# A nanobody against a blue copper domain protein

The surface this nanobody covers is made of loops and short stretches of strand, with a hydrophobic patch of valine, leucine, phenylalanine and proline alongside threonines, a lysine and an aspartate. It belongs to a blue (type 1) copper domain-containing protein from Burkholderiales. All structures and binding effects here are computed, not measured.

Target sequence: MAALCAGLALAGGPASAQQAPSGTQLAEHVVTIEGMQFMPATLTVKRGDKVTWINKDLVPHTATAVSKAFDSGVIASGASWTYTVREEGSSAYVCLFHPTMQGTLIAQ

Starting nanobody: DVQLVESGGGLVQPGGSLRLSCAASGFTSLIGILSWFRQAPGKEREFIGAIVVIFGTTYYAVSEKGRFTISRDNSKNTLYLQMNSLRPEDTAVYYCAAMVGNPSSLNGDPDDYWGQGTLVTVSS

The predicted pose of the binder on its target:
């Protein structure tokens, strides 16, 4: 009469086998403009998401894609600008008043 | 007066090369971005690539796959587009553009300037 003691408790189940479609989810993202920087400098989003740039500096800025995929125009001190992501791909952008300020928007 | 003048377009065989030029003159504000676009018949204008002037950093549309190179002659304020391995689908009017911030007016909108375009035809 052999009794086997299975003393190992593993709380592991298999990972979920099915990933639900997310085609109706819309996310909102914030890029803070402060200290002459876009924060975060690189943001990954999906087409249809909204991105809001909030200018916390005392001087005006822009968020201007080098491809012209988007252009905020002037974002005054304390103001914000919201963009609905239209296209997939990577878009480098700058502040045209301060071209040393760079960001990247990656739309998947 | 502000001008962007493209040149160097023409007829070229598939597989050939062309170098386009864009002479920028008359700008009183710092140019932030110099760029190339193209528009084929019946299609929307398409971004090719750009240079961020202060850094000299170049950016390209993914579709170009390394066939096109952007460079700039700072002393002449001239933007170049070297196009290699040309294909019939590269046939388009090619435009130079400048995006300018106006630091002397903190409330002024940024300005876009466009050239008249130069035609590139890739055909046997």
């Amino acid at each position: 009469m052999a009794a086997l003691c299975a003393g190992l408790a593993l709380a592991g189940g298999p990972a979920s086998a099915q990933q639900a479609p997310s085609g109706t989810q819309l996310a909102e993202h914030v890029v803070t403009i402060e200290g002459m920087q876009f924060m975060p400098a690189t943001l990954t989003v999906k087409r249809g998401d909204k991105v809001t740039w909030i200018n916390k500096d005392l001087v005006p800025h822009t968020a201007t894609a080098v491809s012209k995929a988007f252009d905020s125009g002037v974002i005054a001190s304390g103001a914000s600008w919201t963009y609905t992501v239209r296209e997939e791909g990577s878009s480098a952008y700058v502040c045209l008043f301060h071209p040393t300020m760079q960001g990247t928007l990656i739309a998947q | 007066d502000v001008q962007l003048v493209e040149s160097g377009g023409g007829l070229v065989q598939p597989g050939g090369s062309l170098r386009l030029s864009c002479a920028a003159s008359g700008f009183t504000s710092l140019i932030g971005i110099l760029s190339w676009f193209r528009q084929a018949p019946g299609k929307e204008r398409e971004f090719i690539g750009a240079i961020v002037v202060i850094f000299g950093t170049t950016y390209y549309a993914v579709s170009e796959k390394g066939r096109f190179t952007i460079s700039r002659d700072n002393s002449k304020n001239t933007l170049y587009l070297q196009m290699n391995s040309l294909r019939p689908e590269d046939t388009a009017v090619y435009y130079c553009a400048a995006m300018v911030g106006n630091p002397s007016s903190l409330n002024g909108d940024p300005d876009d300037y466009w050239g008249q375009g130069t035609l590139v035809t890739v055909s046997s």

Numbering runs sequentially along each chain and follows no antibody scheme. At the start, binder I33 in CDR1 rests on target V66, V94 and L96. In CDR2, Y59 hydrogen-bonds to target Q102. In CDR3, D112 forms a salt bridge with target K68, which also meets framework residues F37 and W114. Each variant is made from, and compared with, the working design, the best one so far. All changes are in the binder.

## F55H and M99I

With F55H and M99I, computed binding goes down sharply. Originally, F55 lies against target T100 and Q102, and M99 against target K68 and L96. A more polar ring or a branched chain may fit less well, but the variant has no reliable pose to show this.

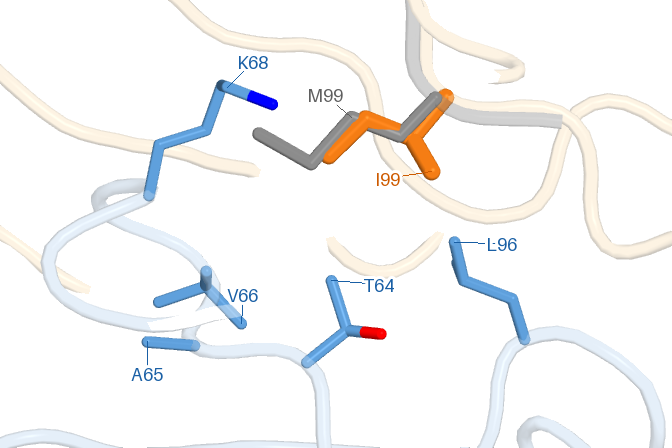
M99I overlaid on the earlier pose, with the old side chain gray, the new one orange and target residues, including K68 and L96, blue. These views use one predicted model apiece and draw its polar contacts as dashes; the text counts only contacts that most of the models share.

## M99K, L106S and D109R

Computed binding falls steeply with M99K, L106S and D109R. These CDR3 changes add positive charge and replace hydrophobic side chains that meet target K68, L96 and P60. The complex cannot be placed with confidence, so the cause stays open.

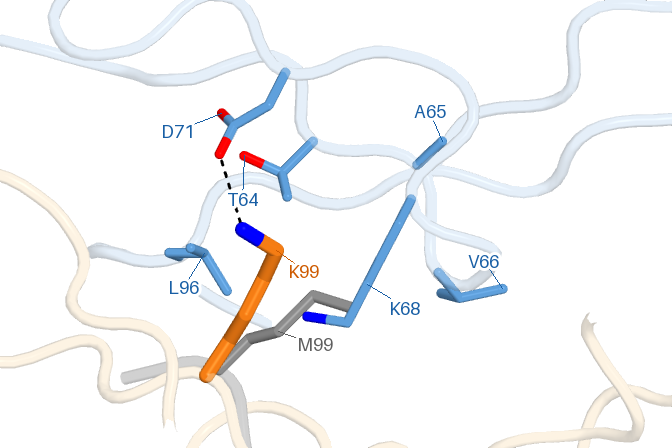
M99K beside target K68, D71 and L96.

## Y59R, M99Q and D112A

Together, Y59R, M99Q and D112A send computed binding far down. Alanine cannot keep the salt bridge to target K68, and arginine replaces a ring seated on target V66 and A92. Either loss could matter, though the new arrangement is uncertain.

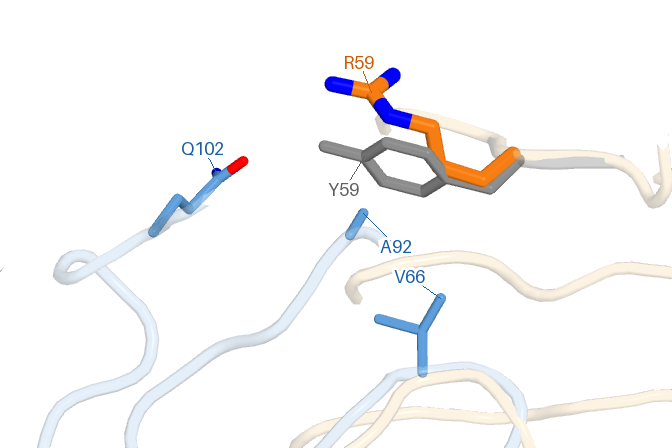
Y59R overlaid on the earlier pose, near target V66, A92 and Q102.

## V52F, Y59V and N102W

V52F, Y59V and N102W bring a large drop in computed binding. No dependable pose emerges. Phenylalanine may crowd the place where V52 meets target V94, while valine lacks the hydroxyl that Y59 can offer target Q102.

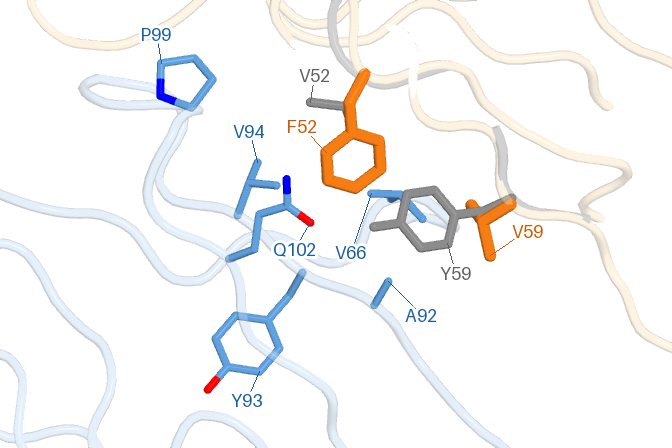
V52F and Y59V overlaid on the earlier pose, near target V66, V94 and Q102.

## I54A, L106I and D109G

After I54A, L106I and D109G, computed binding stays about level. Alanine still reaches target P99, suggesting that a small side chain suffices there. Binder position 106 gives up target P60, and position 109 remains peripheral. The changes are not kept.

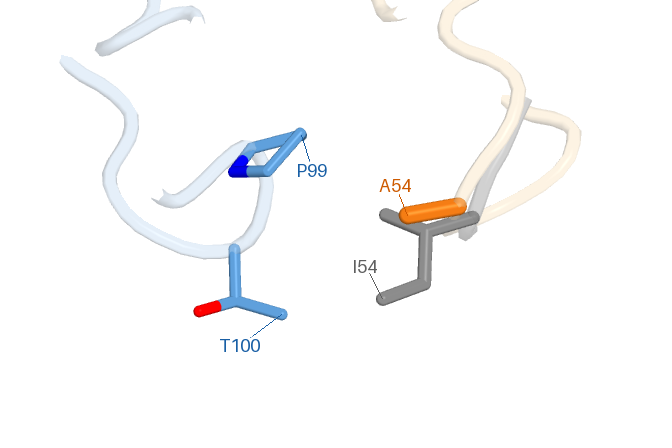
I54A beside target P99 and T100.

## I33L and N107S

Computed binding goes down with I33L and N107S. Binder N107 has no lasting contact, so suspicion falls on I33, whose branching may suit target V66, V94 and L96 better than leucine's. The pose is too uncertain to confirm this.

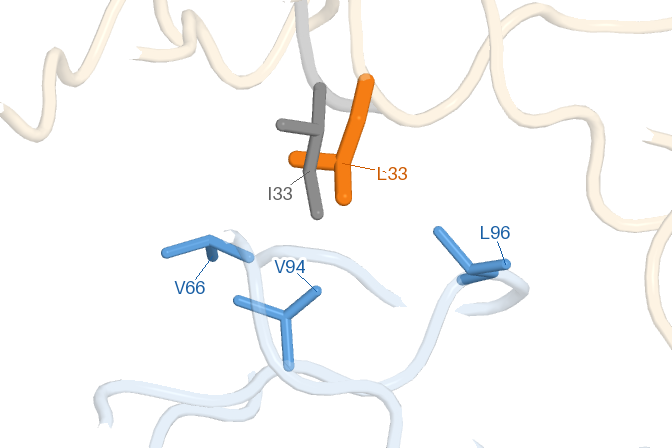
I33L beside target V66, V94 and L96.

## G32R, I33Y and P110D

Combining G32R, I33Y and P110D lowers computed binding greatly and leaves no trustworthy pose. CDR1 gains considerable bulk beside target L96. Aspartate also puts a charge where P110 meets target T62, G73 and L96, and burying it could be costly.

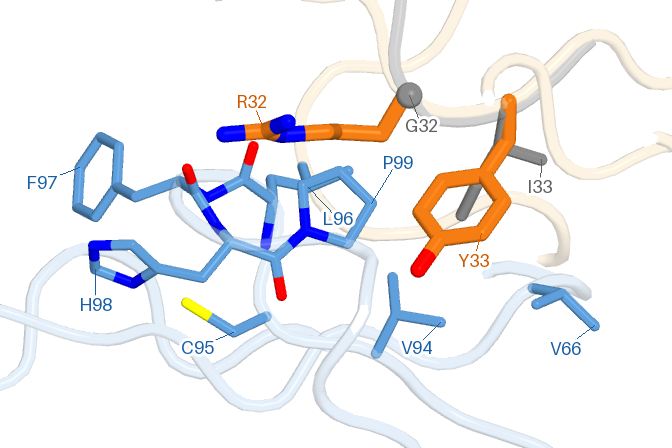
I33Y and G32R overlaid on the earlier pose, near target V94, L96 and P99.

## V52L, N102W and D109F

For V52L, N102W and D109F, computed binding is far lower. Binder V52 sits on target V94, while N102 and D109 only graze target F97 and V74, respectively. Larger side chains may lack room, although the model settles on no clear placement.

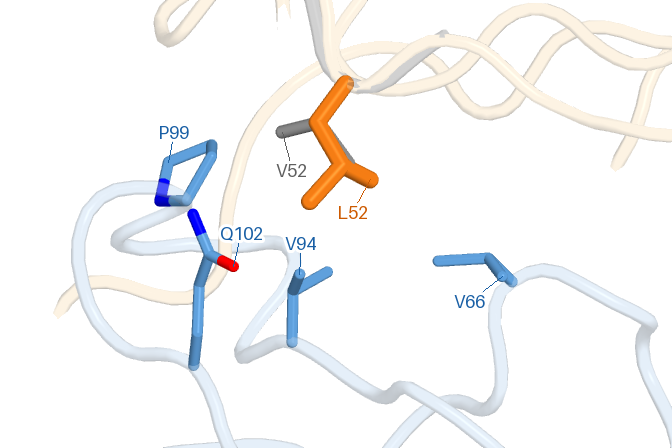
V52L overlaid on the earlier pose, near target V66, V94 and P99.

## A50I, P110W and D112Q

A50I, P110W and D112Q take computed binding down sharply. Glutamine removes the charge paired with target K68, and tryptophan may be too large for proline's place against target G73 and L96. Without a credible pose, both explanations are tentative.

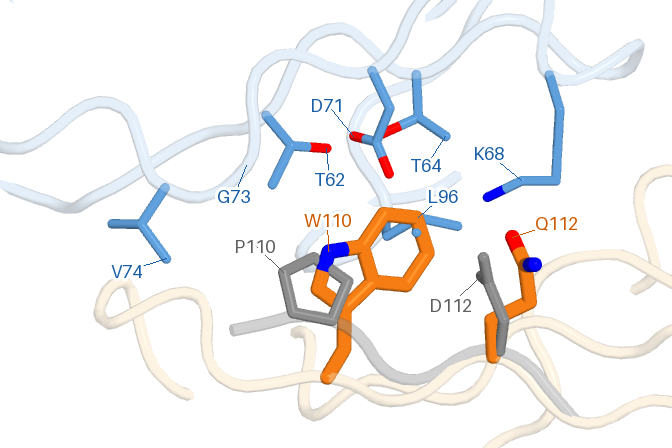
P110W and D112Q overlaid on the earlier pose, near target K68, G73 and L96.

## I33P, N102F and D112N

With I33P, N102F and D112N, computed binding drops heavily and the binding mode is unresolved. Proline may distort the backbone that presents I33 to the hydrophobic patch. Asparagine keeps aspartate's size but cannot form its salt bridge with target K68.

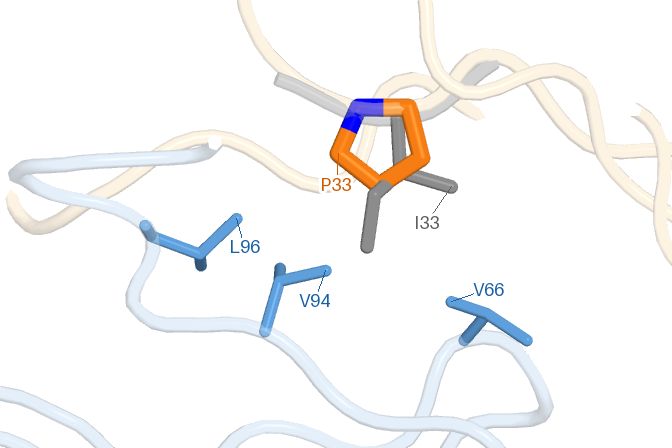
I33P overlaid on the earlier pose, near target V66, V94 and L96.

## G108Y and P110I

With G108Y and P110I, computed binding goes up sharply. Where G108 only brushes the surface, tyrosine lies against target P60 and F97. Isoleucine keeps proline's contacts with target G73 and L96 and trades target T62 for F97.

Covering that phenylalanine with nonpolar CDR3 side chains plausibly shields it from water, though neither change is tested alone. This variant becomes the working design.

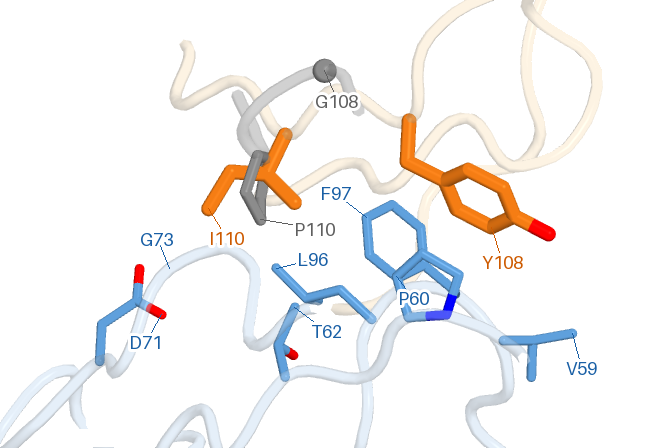
P110I and G108Y beside target P60, G73, L96 and F97.

## F55T, M99K and G101L

Computed binding rises with F55T, M99K and G101L. Binder K99 exchanges methionine's packing for contact with target T64 and a salt bridge to target D71, despite the like charge of target K68 nearby. L101 covers target L96 and F97, which glycine hardly reaches, and T55 keeps target T100 while swapping Q102 for P99.

Elsewhere, binder I110 gains target T62, I33 and V52 ease off target V94, and P103 leaves target F97. The new charge pair and hydrophobic cover may outweigh these losses. Since M99K also appears in an earlier losing variant, its value probably depends on its neighbours. All three changes join the working design.

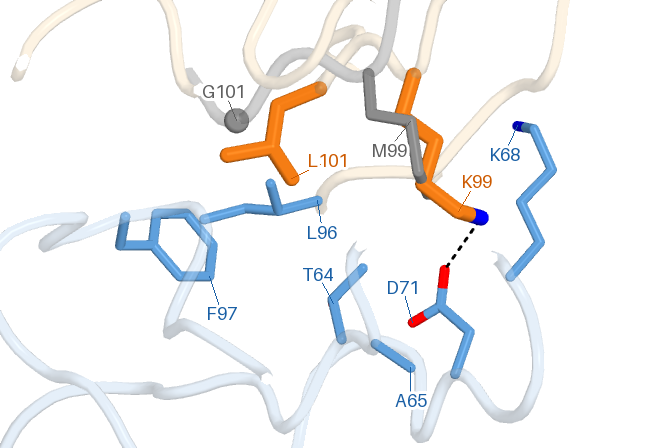
M99K and G101L beside target K68, D71, L96 and F97.

## I33L, I54F and A98D

I33L, I54F and A98D push computed binding far down. Leucine keeps target V66 but loses L96, and D98, like the alanine before it, scarcely meets target K68. Lost packing and a poorly paired charge may outweigh the new contacts of F54 with target T100 and K99 with target K68.

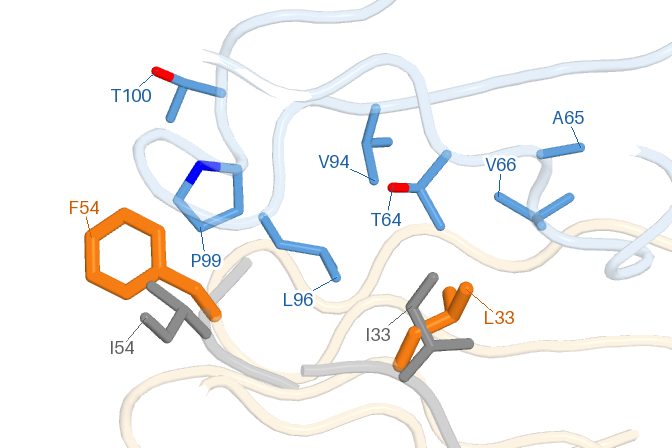
I33L and I54F beside target V66, L96, P99 and T100.

## V52M, I54L and Y108W

Computed binding declines with V52M, I54L and Y108W. Methionine lies more fully on target V94 and P99 than valine does, while L54 and W108 keep their predecessors' partners. Binder T55 loses target T100, which may reflect a shift in CDR2.

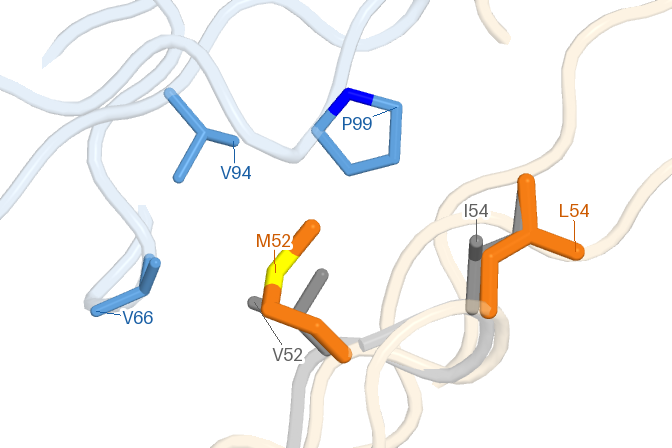
V52M and I54L beside target V66, V94 and P99.

## I54W and I110V

The pair I54W and I110V lowers computed binding. Tryptophan finds no partner beyond target P99. Valine, a carbon shorter than isoleucine, holds target G73 and L96 but loses T62 and D71, suggesting that reach matters here.

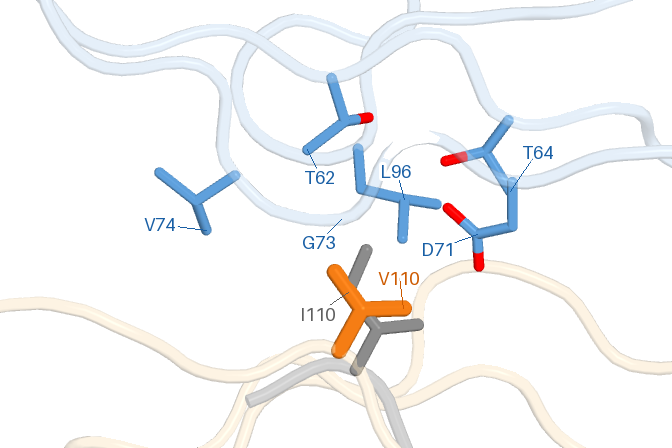
I110V beside target T62, D71, G73 and L96.

## P103L, S104T and N107R

After P103L, S104T and N107R, computed binding falls a long way and the pose becomes unreliable. Of the original residues, only N107 even skims the target, at V74, so contacts do not explain the fall. This stretch may help shape CDR3.

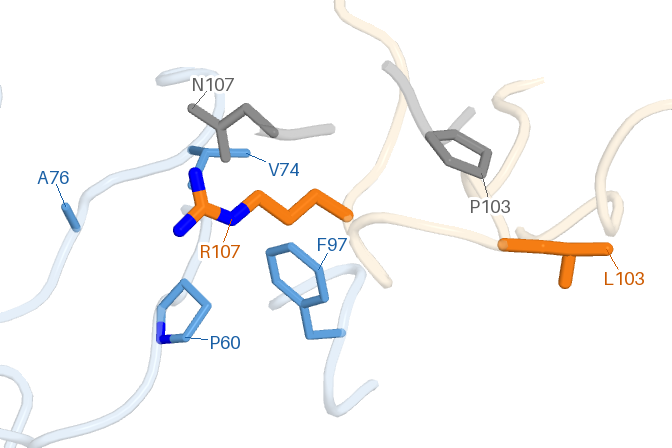
N107R and P103L overlaid on the earlier pose, with target V74 and F97.

## V52M, L101K and I110H

Computed binding goes down steeply with V52M, L101K and I110H. Binder L101 and I110 both cover target L96, and a charged chain and a polar ring probably suit that surface poorly. The new contacts cannot be assigned with confidence.

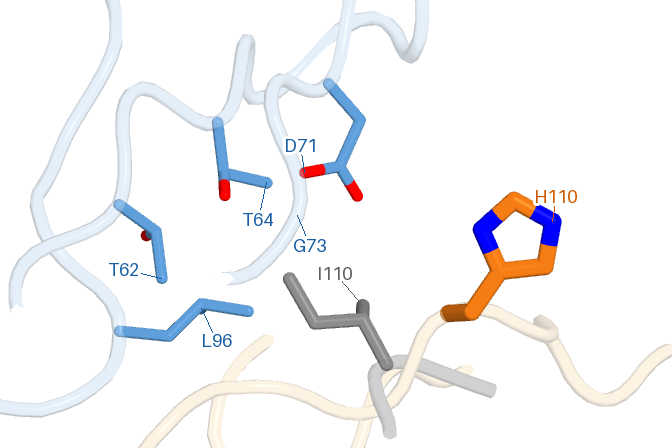
I110H overlaid on the earlier pose, near target T62, D71 and L96.

## I33F and Y59F

With I33F and Y59F, computed binding goes down. F33 adds contacts with target T64 and V94, and binder K99 gains target L96. F59 stays on target V66 and A92 but loses the hydrogen bond to Q102. That loss, or strain from the larger residue at binder position 33, may outweigh the extra packing.

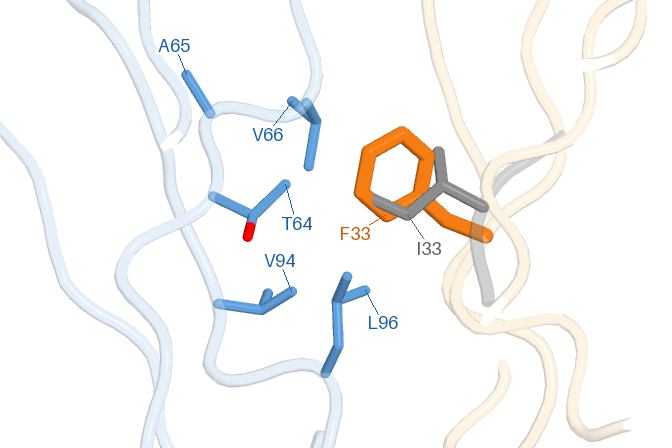
I33F beside target T64, V66, V94 and L96.

## P103L, N107R and Y108F

P103L, N107R and Y108F reduce computed binding greatly. The contacts offer no explanation: F108 still lies on target F97, and the other two remain marginal. P103L and N107R recur from an earlier steep fall, hinting that at least one disturbs the loop.

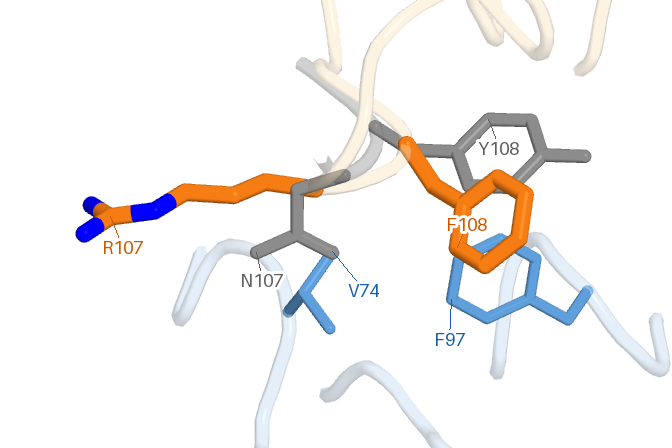
Y108F and N107R beside target V74 and F97.

## The final design and what the target wants

The best design carries F55T, M99K, G101L, G108Y and P110I. Its computed binding is far above that of the start, and its interface is predicted with confidence.

Final sequence: DVQLVESGGGLVQPGGSLRLSCAASGFTSLIGILSWFRQAPGKEREFIGAIVVITGTTYYAVSEKGRFTISRDNSKNTLYLQMNSLRPEDTAVYYCAAKVLNPSSLNYDIDDYWGQGTLVTVSS

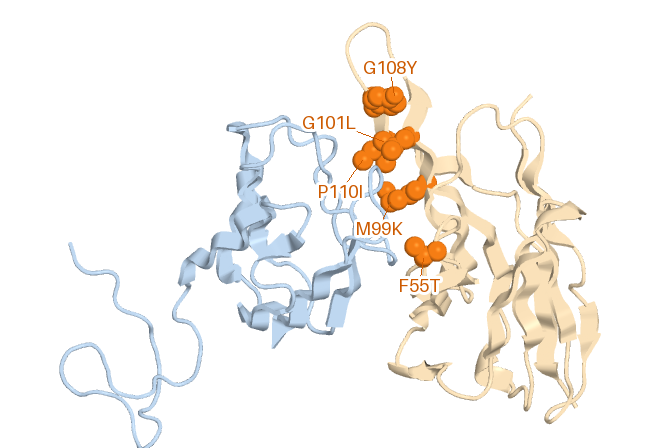
The final complex, with the target pale blue, the binder pale orange and the changed side chains as orange spheres.

The predictions favor hydrophobic cover over target L96 and F97, supplied in CDR3 by leucine at 101, tyrosine at 108 and isoleucine at 110. Beside this patch they favor complementary charges, with binder K99 facing target D71 and binder D112 facing target K68. Binder I33 on target V66 and L96 appears worth keeping, as does Y59 with its hydrogen bond to target Q102. Framework F37, F47 and W114 contact the target loop from V66 to K68, though they are never varied.

The predictions disfavor variants that neutralize binder D112, put polar side chains at 101 or 110, enlarge 52 or 54, or alter P103 and N107 together. Because the changes come in groups, these preferences remain inferences. Added contact alone does not reliably raise computed binding, and both gains come with better cover of target F97.